# Minibinder design review: Programmed cell death protein 6

Target, Programmed cell death protein 6: MAYYQQQQQQQQHRPPGNTMPDQSFLWNVFQRVDRDRSGVISDTELQQALSNGTWTPFNPATVNSIISMFDRDHKGGVNFNEFSGVWKYITDWQNIFRTYDRDNSGLIDKNELKQALSGFGYRLSEQFYDVLIKKFDRQRRGQVAFDDFIQCCIVLQRLTDVFRRYDTDQDGWIQVSYEQYLTMIFSVV

Starting binder: QKEVIIILPDQEDIEDEDERSYVRIWKDENGNIIIRPHPVDYSAVAEYFFLIFENLPEILEALQ

The two are predicted to dock like this:
Amino acid sequence: MAYYQQQQQQQQHRPPGNTMPDQSFLWNVFQRVDRDRSGVISDTELQQALSNGTWTPFNPATVNSIISMFDRDHKGGVNFNEFSGVWKYITDWQNIFRTYDRDNSGLIDKNELKQALSGFGYRLSEQFYDVLIKKFDRQRRGQVAFDDFIQCCIVLQRLTDVFRRYDTDQDGWIQVSYEQYLTMIFSVV
Amino acid sequence: QKEVIIILPDQEDIEDEDERSYVRIWKDENGNIIIRPHPVDYSAVAEYFFLIFENLPEILEALQ
């Protein structure tokens, strides 16, 4: 028991995945974030609890996207059971981002973004990384912060999922009515 | 009738069309929208769709 608990407390190069603190720790974090004690963490409460490492507010689109992923009842927030998923999701992204943010500045540049997305299995043109930085770098520094990096990854995954959804016979073609085409567009926004 | 071709960046100098990466978009006889990437590669489709969405008004006008 002592080796197990001490090893978890001294993880300086913690592997990615499900190595979570116990439920007592998560419950204490949940209660501190749930400021109105409603039992549901709102977009505003989650945003205020998150840091992008650059002294600017966490990207509200990213906060909303994360809430939406885990809010199964469409109640505008996450309860404690859902919050453990949110914690794991953010922690996994922090570990990934830390791998590429070598100077611990809270920002990754074009080459680091390319390394990250290529490691996820994306095959993107070289100039497309410039497009991604221009689109997602809210701070206009030519680099992406942690929150904007997550949003970029979320959008890329949504675009890939749209193609898979509509390529139902997996022949590499999409054939849709005009109304389905508009529905497809609205599903990404 | 009409089609839109979006060639990925850095592909326009490639002379052999079969070696280029692009997406073709057209309207069929029934008014359906057809989207066909070349090559078919799910690891790359996010870029094609990003470019489609960024240029959507122009694509819709061209397909009239």
């Amino acid at each position: 028991m002592a080796y197990y608990q001490q090893q978890q407390q001294q993880q300086q190069h913690r592997p990615p995945g499900n190595t979570m603190p116990d439920q007592s720790f998560l419950w204490n974090v949940f209660q501190r974030v749930d400021r109105d004690r409603s039992g549901v963490i709102s977009d505003t409460e989650l945003q205020q609890a998150l840091s992008n490492g650059t002294w600017t507010p966490f990207n509200p689109a990213t906060v909303n996207s994360i809430i939406s992923m885990f809010d199964r009842d469409h109640k505008g927030g996450v309860n404690f059971n859902e919050f453990s998923g949110v914690w794991k999701y953010i922690t996994d992204w922090q570990n990934i981002f830390r791998t590429y943010d070598r100077d611990n500045s809270g920002l990754i540049d074009k080459n680091e973004l390319k390394q990250a997305l290529s490691g996820f299995g994306y095959r993107l043109s070289e100039q497309f990384y410039d497009v991604l930085i221009k689109k997602f770098d809210r701070q206009r520094r030519g680099q992406v912060a942690f929150d904007d990096f997550i949003q970029c990854c979320i959008v890329l995954q949504r675009l890939t999922d749209v193609f898979r959804r509509y390529d139902t016979d997996q022949d590499g073609w999409i054939q849709v009515s005009y109304e389905q085409y508009l529905t497809m567009i609205f599903s990404v926004v | 009738q009409k089609e839109v071709i979006i060639i990925l960046p850095d592909q326009e100098d490639i002379e052999d069309e079969d070696e280029r990466s692009y997406v073709r978009i057209w309207k069929d006889e029934n008014g359906n929208i057809i989207i066909r990437p070349h090559p078919v590669d799910y690891s790359a489709v996010a870029e094609y769709f990003f470019l489609i969405f960024e240029n959507l008004p122009e694509i819709l006008e061209a397909l009239q």

All structures and binding effects here are computed predictions, not measurements.

1. The first mutant swaps A to L at position 44, a binder loop residue that grazes target R123. It is predicted to behave as a compromised binder, so the starting design remains the baseline. No reliable complex emerges, but leucine may be too bulky for this spot.

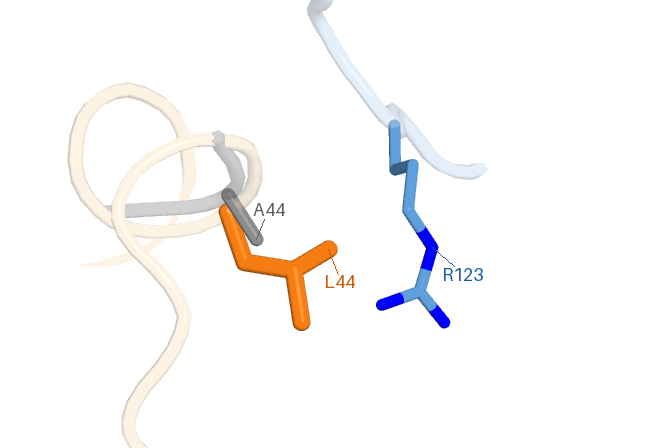
A to L at position 44 beside target R123, with the old side chain gray, the new one orange and the target blue. Throughout, dashed lines are the polar contacts of just the one model drawn; the text counts only contacts that most of the models share.

2. This mutant combines N to H at position 32, E to I at 47 and F to L at 49. Strand residue N32 touches target Q175 and V176. In the binder's helix, E47 hydrogen-bonds to target S125, and F49 fills a hydrophobic patch around target F163. The predicted outcome against the baseline is a loss. The pose is uncertain, though isoleucine cannot supply glutamate's side-chain hydrogen bonds.

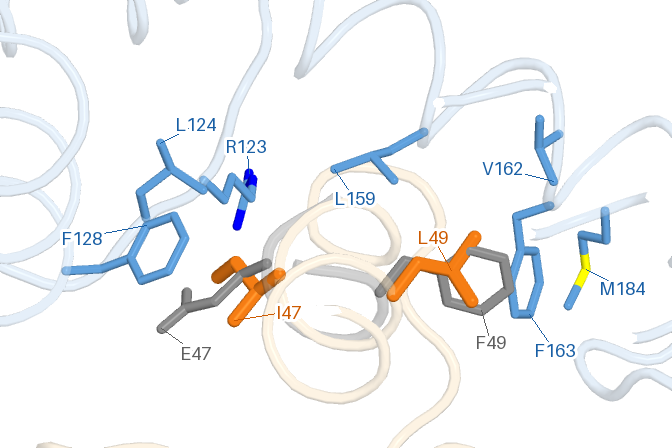
F to L at position 49 and E to I at 47, with target residues including F128, L159 and F163.

3. P to G at position 39 changes a loop residue with no steady target contact. The short version: better predicted binding, and this becomes the baseline. Glycine makes no steady contact either, and contacts with target Q127, G172 and L156 fade elsewhere. The contacts do not explain the gain, though removing proline may relieve loop strain.

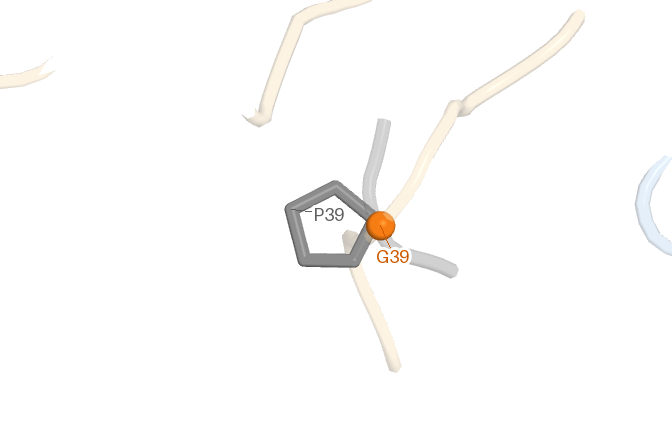
P to G at position 39, with no target residue close enough to draw.

4. The swaps are D to N at position 41, A to S at 46 and F to M at 49. Loop residue D41 forms a salt bridge with target R123, A46 brushes target L156, and F49 rests against target L159 and F163. The mutant is predicted to be a severely compromised binder. It cannot be placed reliably, and losing either the charge or the ring could contribute.

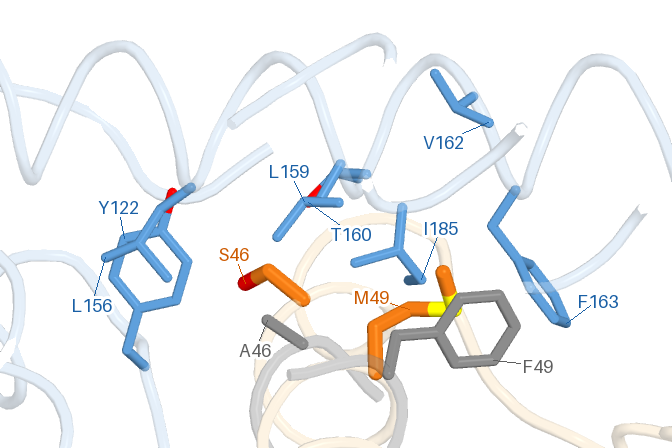
F to M at position 49 and A to S at 46, with target residues including L156, L159 and F163.

5. Next come S to L at position 43, F to I at 53 and L to V at 60. Loop residue S43 hydrogen-bonds to target R123. Along the helix, F53 touches target L159, I185 and V188, while L60 meets target Y178 and Y181. The computed outcome against the baseline is a large loss. No dependable pose results, but the smaller helix side chains may cover the hydrophobic surface poorly.

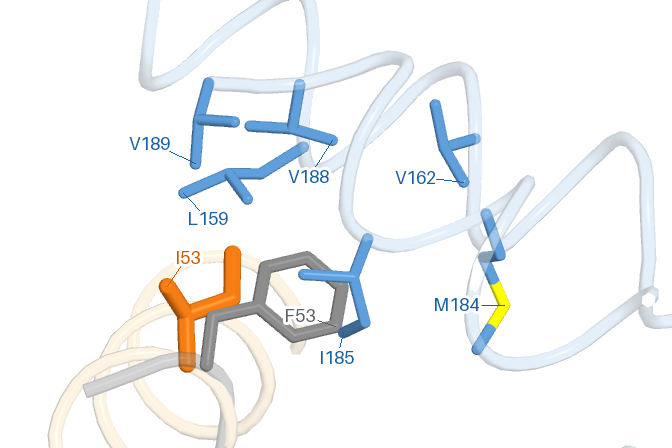
F to I at position 53, with target residues including L159, I185 and V188.

6. This mutant carries L to V at position 8, I to P at 35 and E to N at 47. Loop residue L8 skims target S125, to which E47 hydrogen-bonds, and strand residue I35 pairs its backbone with target I174. In short, much worse binding is expected. The pose is unresolved. Proline is a plausible culprit because it lacks the amide hydrogen used in strand pairing, but its effect is not isolated.

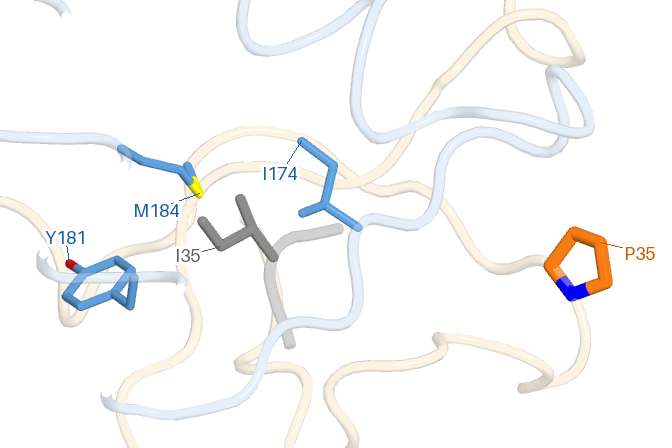
I to P at position 35, laid onto the earlier design's pose, with target I174, Y181 and M184.

7. E to D at position 54 shortens a helix residue that forms a salt bridge with target K135. The mutant is predicted to behave as a badly compromised binder, and it has no trustworthy pose. Since the charge is unchanged, shorter reach or aspartate's poorer fit in helices may be responsible.

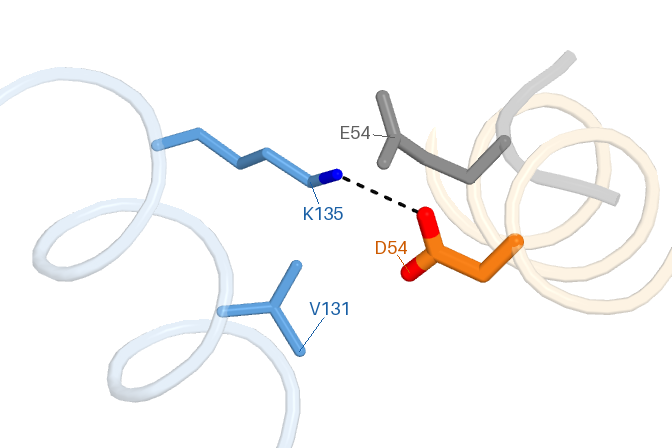
E to D at position 54, with target V131 and K135.

8. A to K at position 44 replaces the loop alanine that now rests against target R123. Compared with the baseline, the predicted outcome is a loss. Lysine hydrogen-bonds to the R123 backbone, while binder D28 loses its bond to target Q175. Together with the leucine result, this suggests that large side chains fit poorly here, and a positive charge beside arginine may add a penalty.

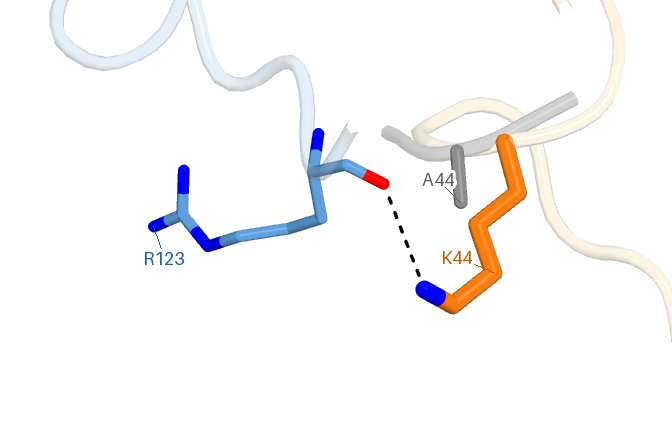
A to K at position 44, with target R123.

9. The swaps are I to L at positions 33 and 34 and F to L at 53. On the strand, I33 pairs with target V176, and I34 lies against target W173 and Q175. F53 covers target L159, I185 and V188. The short version: far worse predicted binding. No clear pose is found, but leucine may support the strand less well than beta-branched isoleucine.

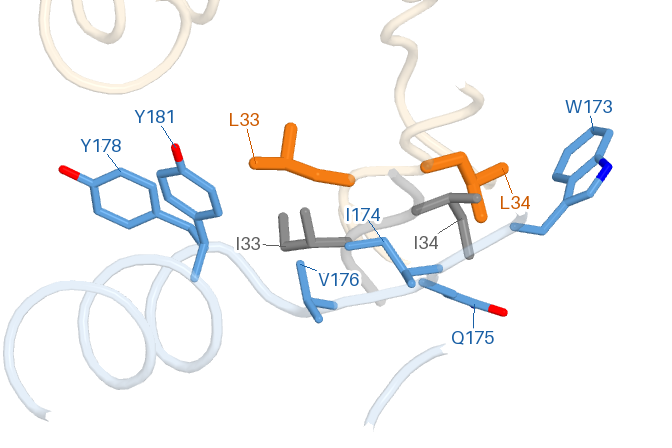
I to L at positions 33 and 34, with target residues including W173, Q175, V176 and Y178.

10. I to Q at position 34 puts a polar side chain where isoleucine meets target W173 and Q175. This mutant is modelled as a greatly compromised binder. Its placement is uncertain, but the result suggests that isoleucine's hydrophobic contact, its strand preference or both matter here.

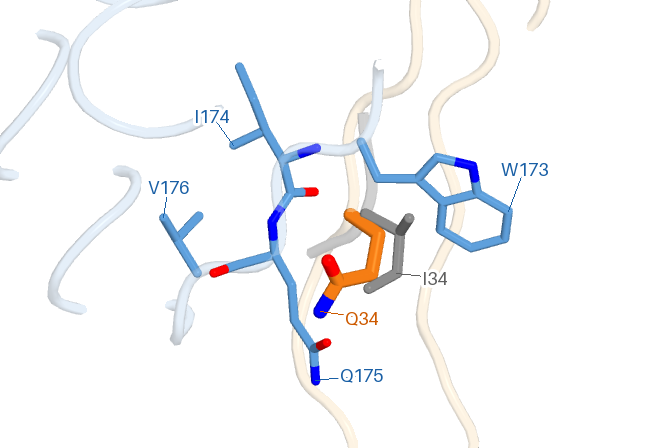
I to Q at position 34, laid onto the earlier design's pose, with target W173, I174, Q175 and V176.

11. This mutant combines N to E at position 32, I to F at 35 and F to L at 53. N32 touches target Q175 and V176, I35 pairs with target I174, and F53 covers the patch around target I185. The predicted outcome against the baseline is a loss. The strand slides, pairing F35 with target V176 and I33 with target Y178. E32 only grazes target S177, and L53 makes a backbone hydrogen bond to target Y181. Lost hydrophobic contact at 53 may outweigh the new interactions, though the swaps cannot be separated.

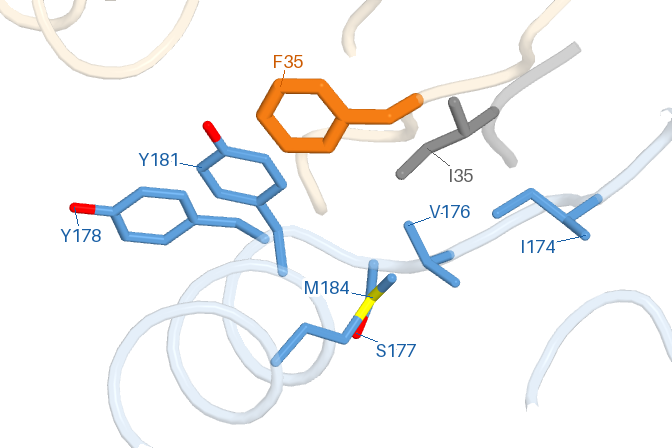
I to F at position 35, with target residues including I174, V176, Y178 and Y181.

12. Y to L at position 42 replaces a loop tyrosine that lies against target F163 and R164 and hydrogen-bonds to target D167. In short, much worse binding is predicted. No convincing complex forms, possibly because leucine offers neither the flat ring nor the hydroxyl that suit this partly polar site.

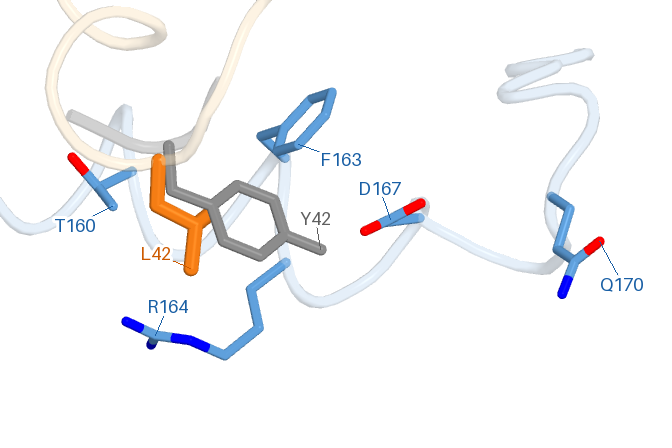
Y to L at position 42, with target residues including F163, R164 and D167.

13. The swaps are Y to I at position 42, F to Y at 49 and L to V at 56. Y42 bonds to target D167, F49 sits among target L159, V162, F163 and I174, and helix residue L56 touches target Y181 and I185. The mutant is predicted to be a severely compromised binder, with no settled pose. Losing Y42 may again be costly, as may adding a hydroxyl in the nonpolar site at 49.

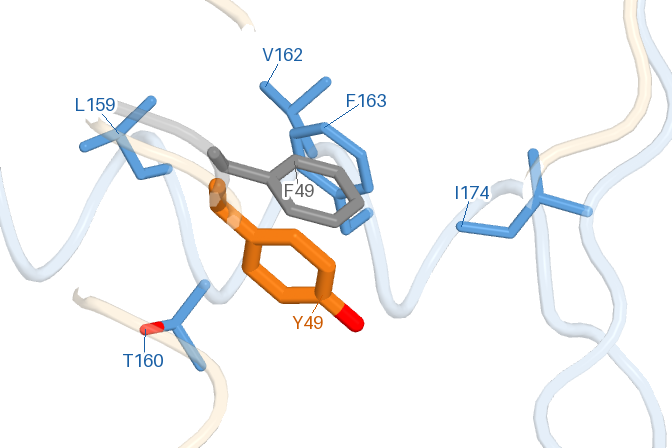
F to Y at position 49, with target residues including L159, V162, F163 and I174.

14. This mutant combines R to H at position 36, P to F at 37 and A to S at 44. Strand residues R36 and P37 touch target W173 and F163 respectively, and A44 touches target R123. The predicted outcome is a large gain over the baseline, and all three swaps carry forward.

H36 keeps the W173 contact. F37 lies against target F163 and I174 and pairs with the I174 backbone, while S44 hydrogen-bonds to the R123 backbone. The pose shifts, with binder I33 now pairing with target Y178. Replacing proline frees an amide that plausibly extends the strand pairing, and serine adds a bond with little bulk, but no single swap can take the credit.

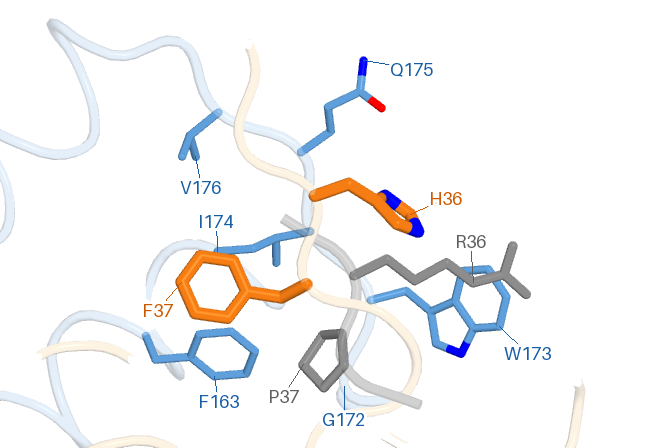
P to F at position 37 and R to H at 36, with target residues including F163, W173 and I174.

15. F to E at position 53 changes a helix residue that now touches target I185 and makes a backbone hydrogen bond to target Y181. The short version: about the same predicted binding, so the baseline stays. Glutamate touches and hydrogen-bonds to Y181, perhaps offsetting the lost ring. Binder E54 also loses its salt bridge to target K135, which suggests that the bridge is dispensable in this pose.

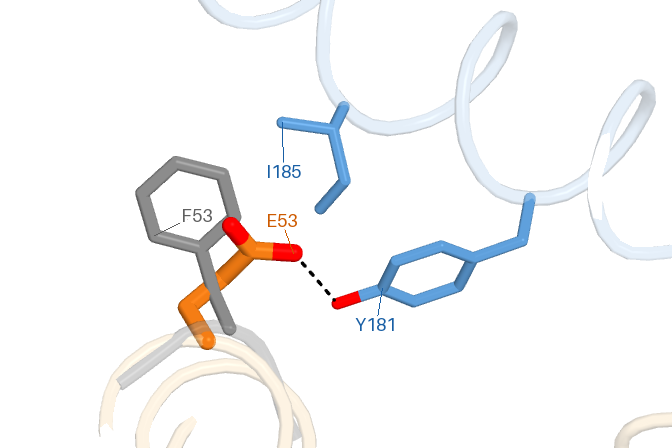
F to E at position 53, with target Y181 and I185.

16. E to D at position 47 shortens a helix residue that hydrogen-bonds to the backbone and side chain of target S125 and touches target F128. The mutant is predicted to behave as a compromised binder. Aspartate keeps those interactions, but binder V45 and A46 lose contact with target T160 and L156 respectively. The shorter side chain may pull the helix out of place to reach S125.

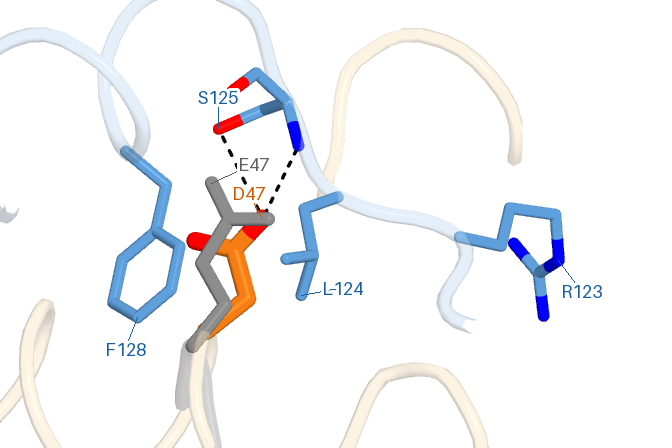
E to D at position 47, with target R123, L124, S125 and F128.

17. The swaps are W to N at position 26, H to V at 38 and S to Y at 43. Strand residues W26 and H38 touch target Q175 and W173 respectively, while S43 meets target Y122 and the R123 backbone. The predicted outcome is a wash, and the baseline stays. N26 has no steady contact, V38 still touches W173, and Y43 keeps serine's contacts while reaching target G121. These positions may be tolerant, or the effects may cancel.

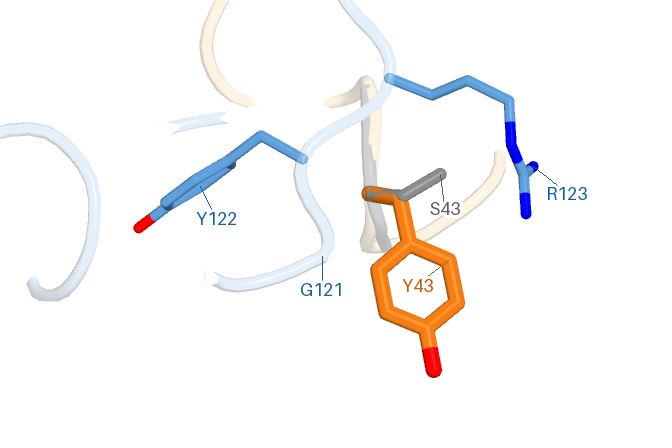
S to Y at position 43, with target G121, Y122 and R123.

The best design is mutant 14, which carries G39, H36, F37 and S44 and is predicted to bind far better than the start, with a confidently modelled interface.

Final binder: QKEVIIILPDQEDIEDEDERSYVRIWKDENGNIIIHFHGVDYSSVAEYFFLIFENLPEILEALQ

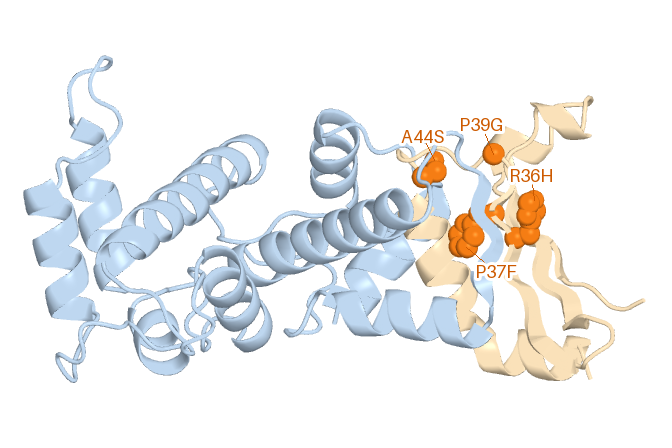
The final complex, with the target pale blue, the binder pale orange and the side chains that differ from the start as orange spheres.

The predictions favor a binder strand whose backbone at 33, 35 and 37 pairs with target Y178, V176 and I174, followed by a glycine at 39 that bonds to target G172. The best strand has isoleucines at 33 to 35 and phenylalanine at 37. In the loop, the predictions favor tyrosine at 42 against target F163, R164 and D167, and a small residue at 44 beside target R123.

The favored helix presents hydrophobic V45, A46, F49 and F50 to the target surface around F128, L159 and F163, with L56 and L60 against target Y178, although none of these is tested alone. Glutamate is preferred at 47, facing target S125, and at 54, facing target K135. Position 53 accepts phenylalanine or glutamate in the final pose. The predictions argue against aspartate at 47 or 54, leucine at 42, glutamine at 34, bulk at 44 and proline at 39, and less directly against proline within the pairing strand.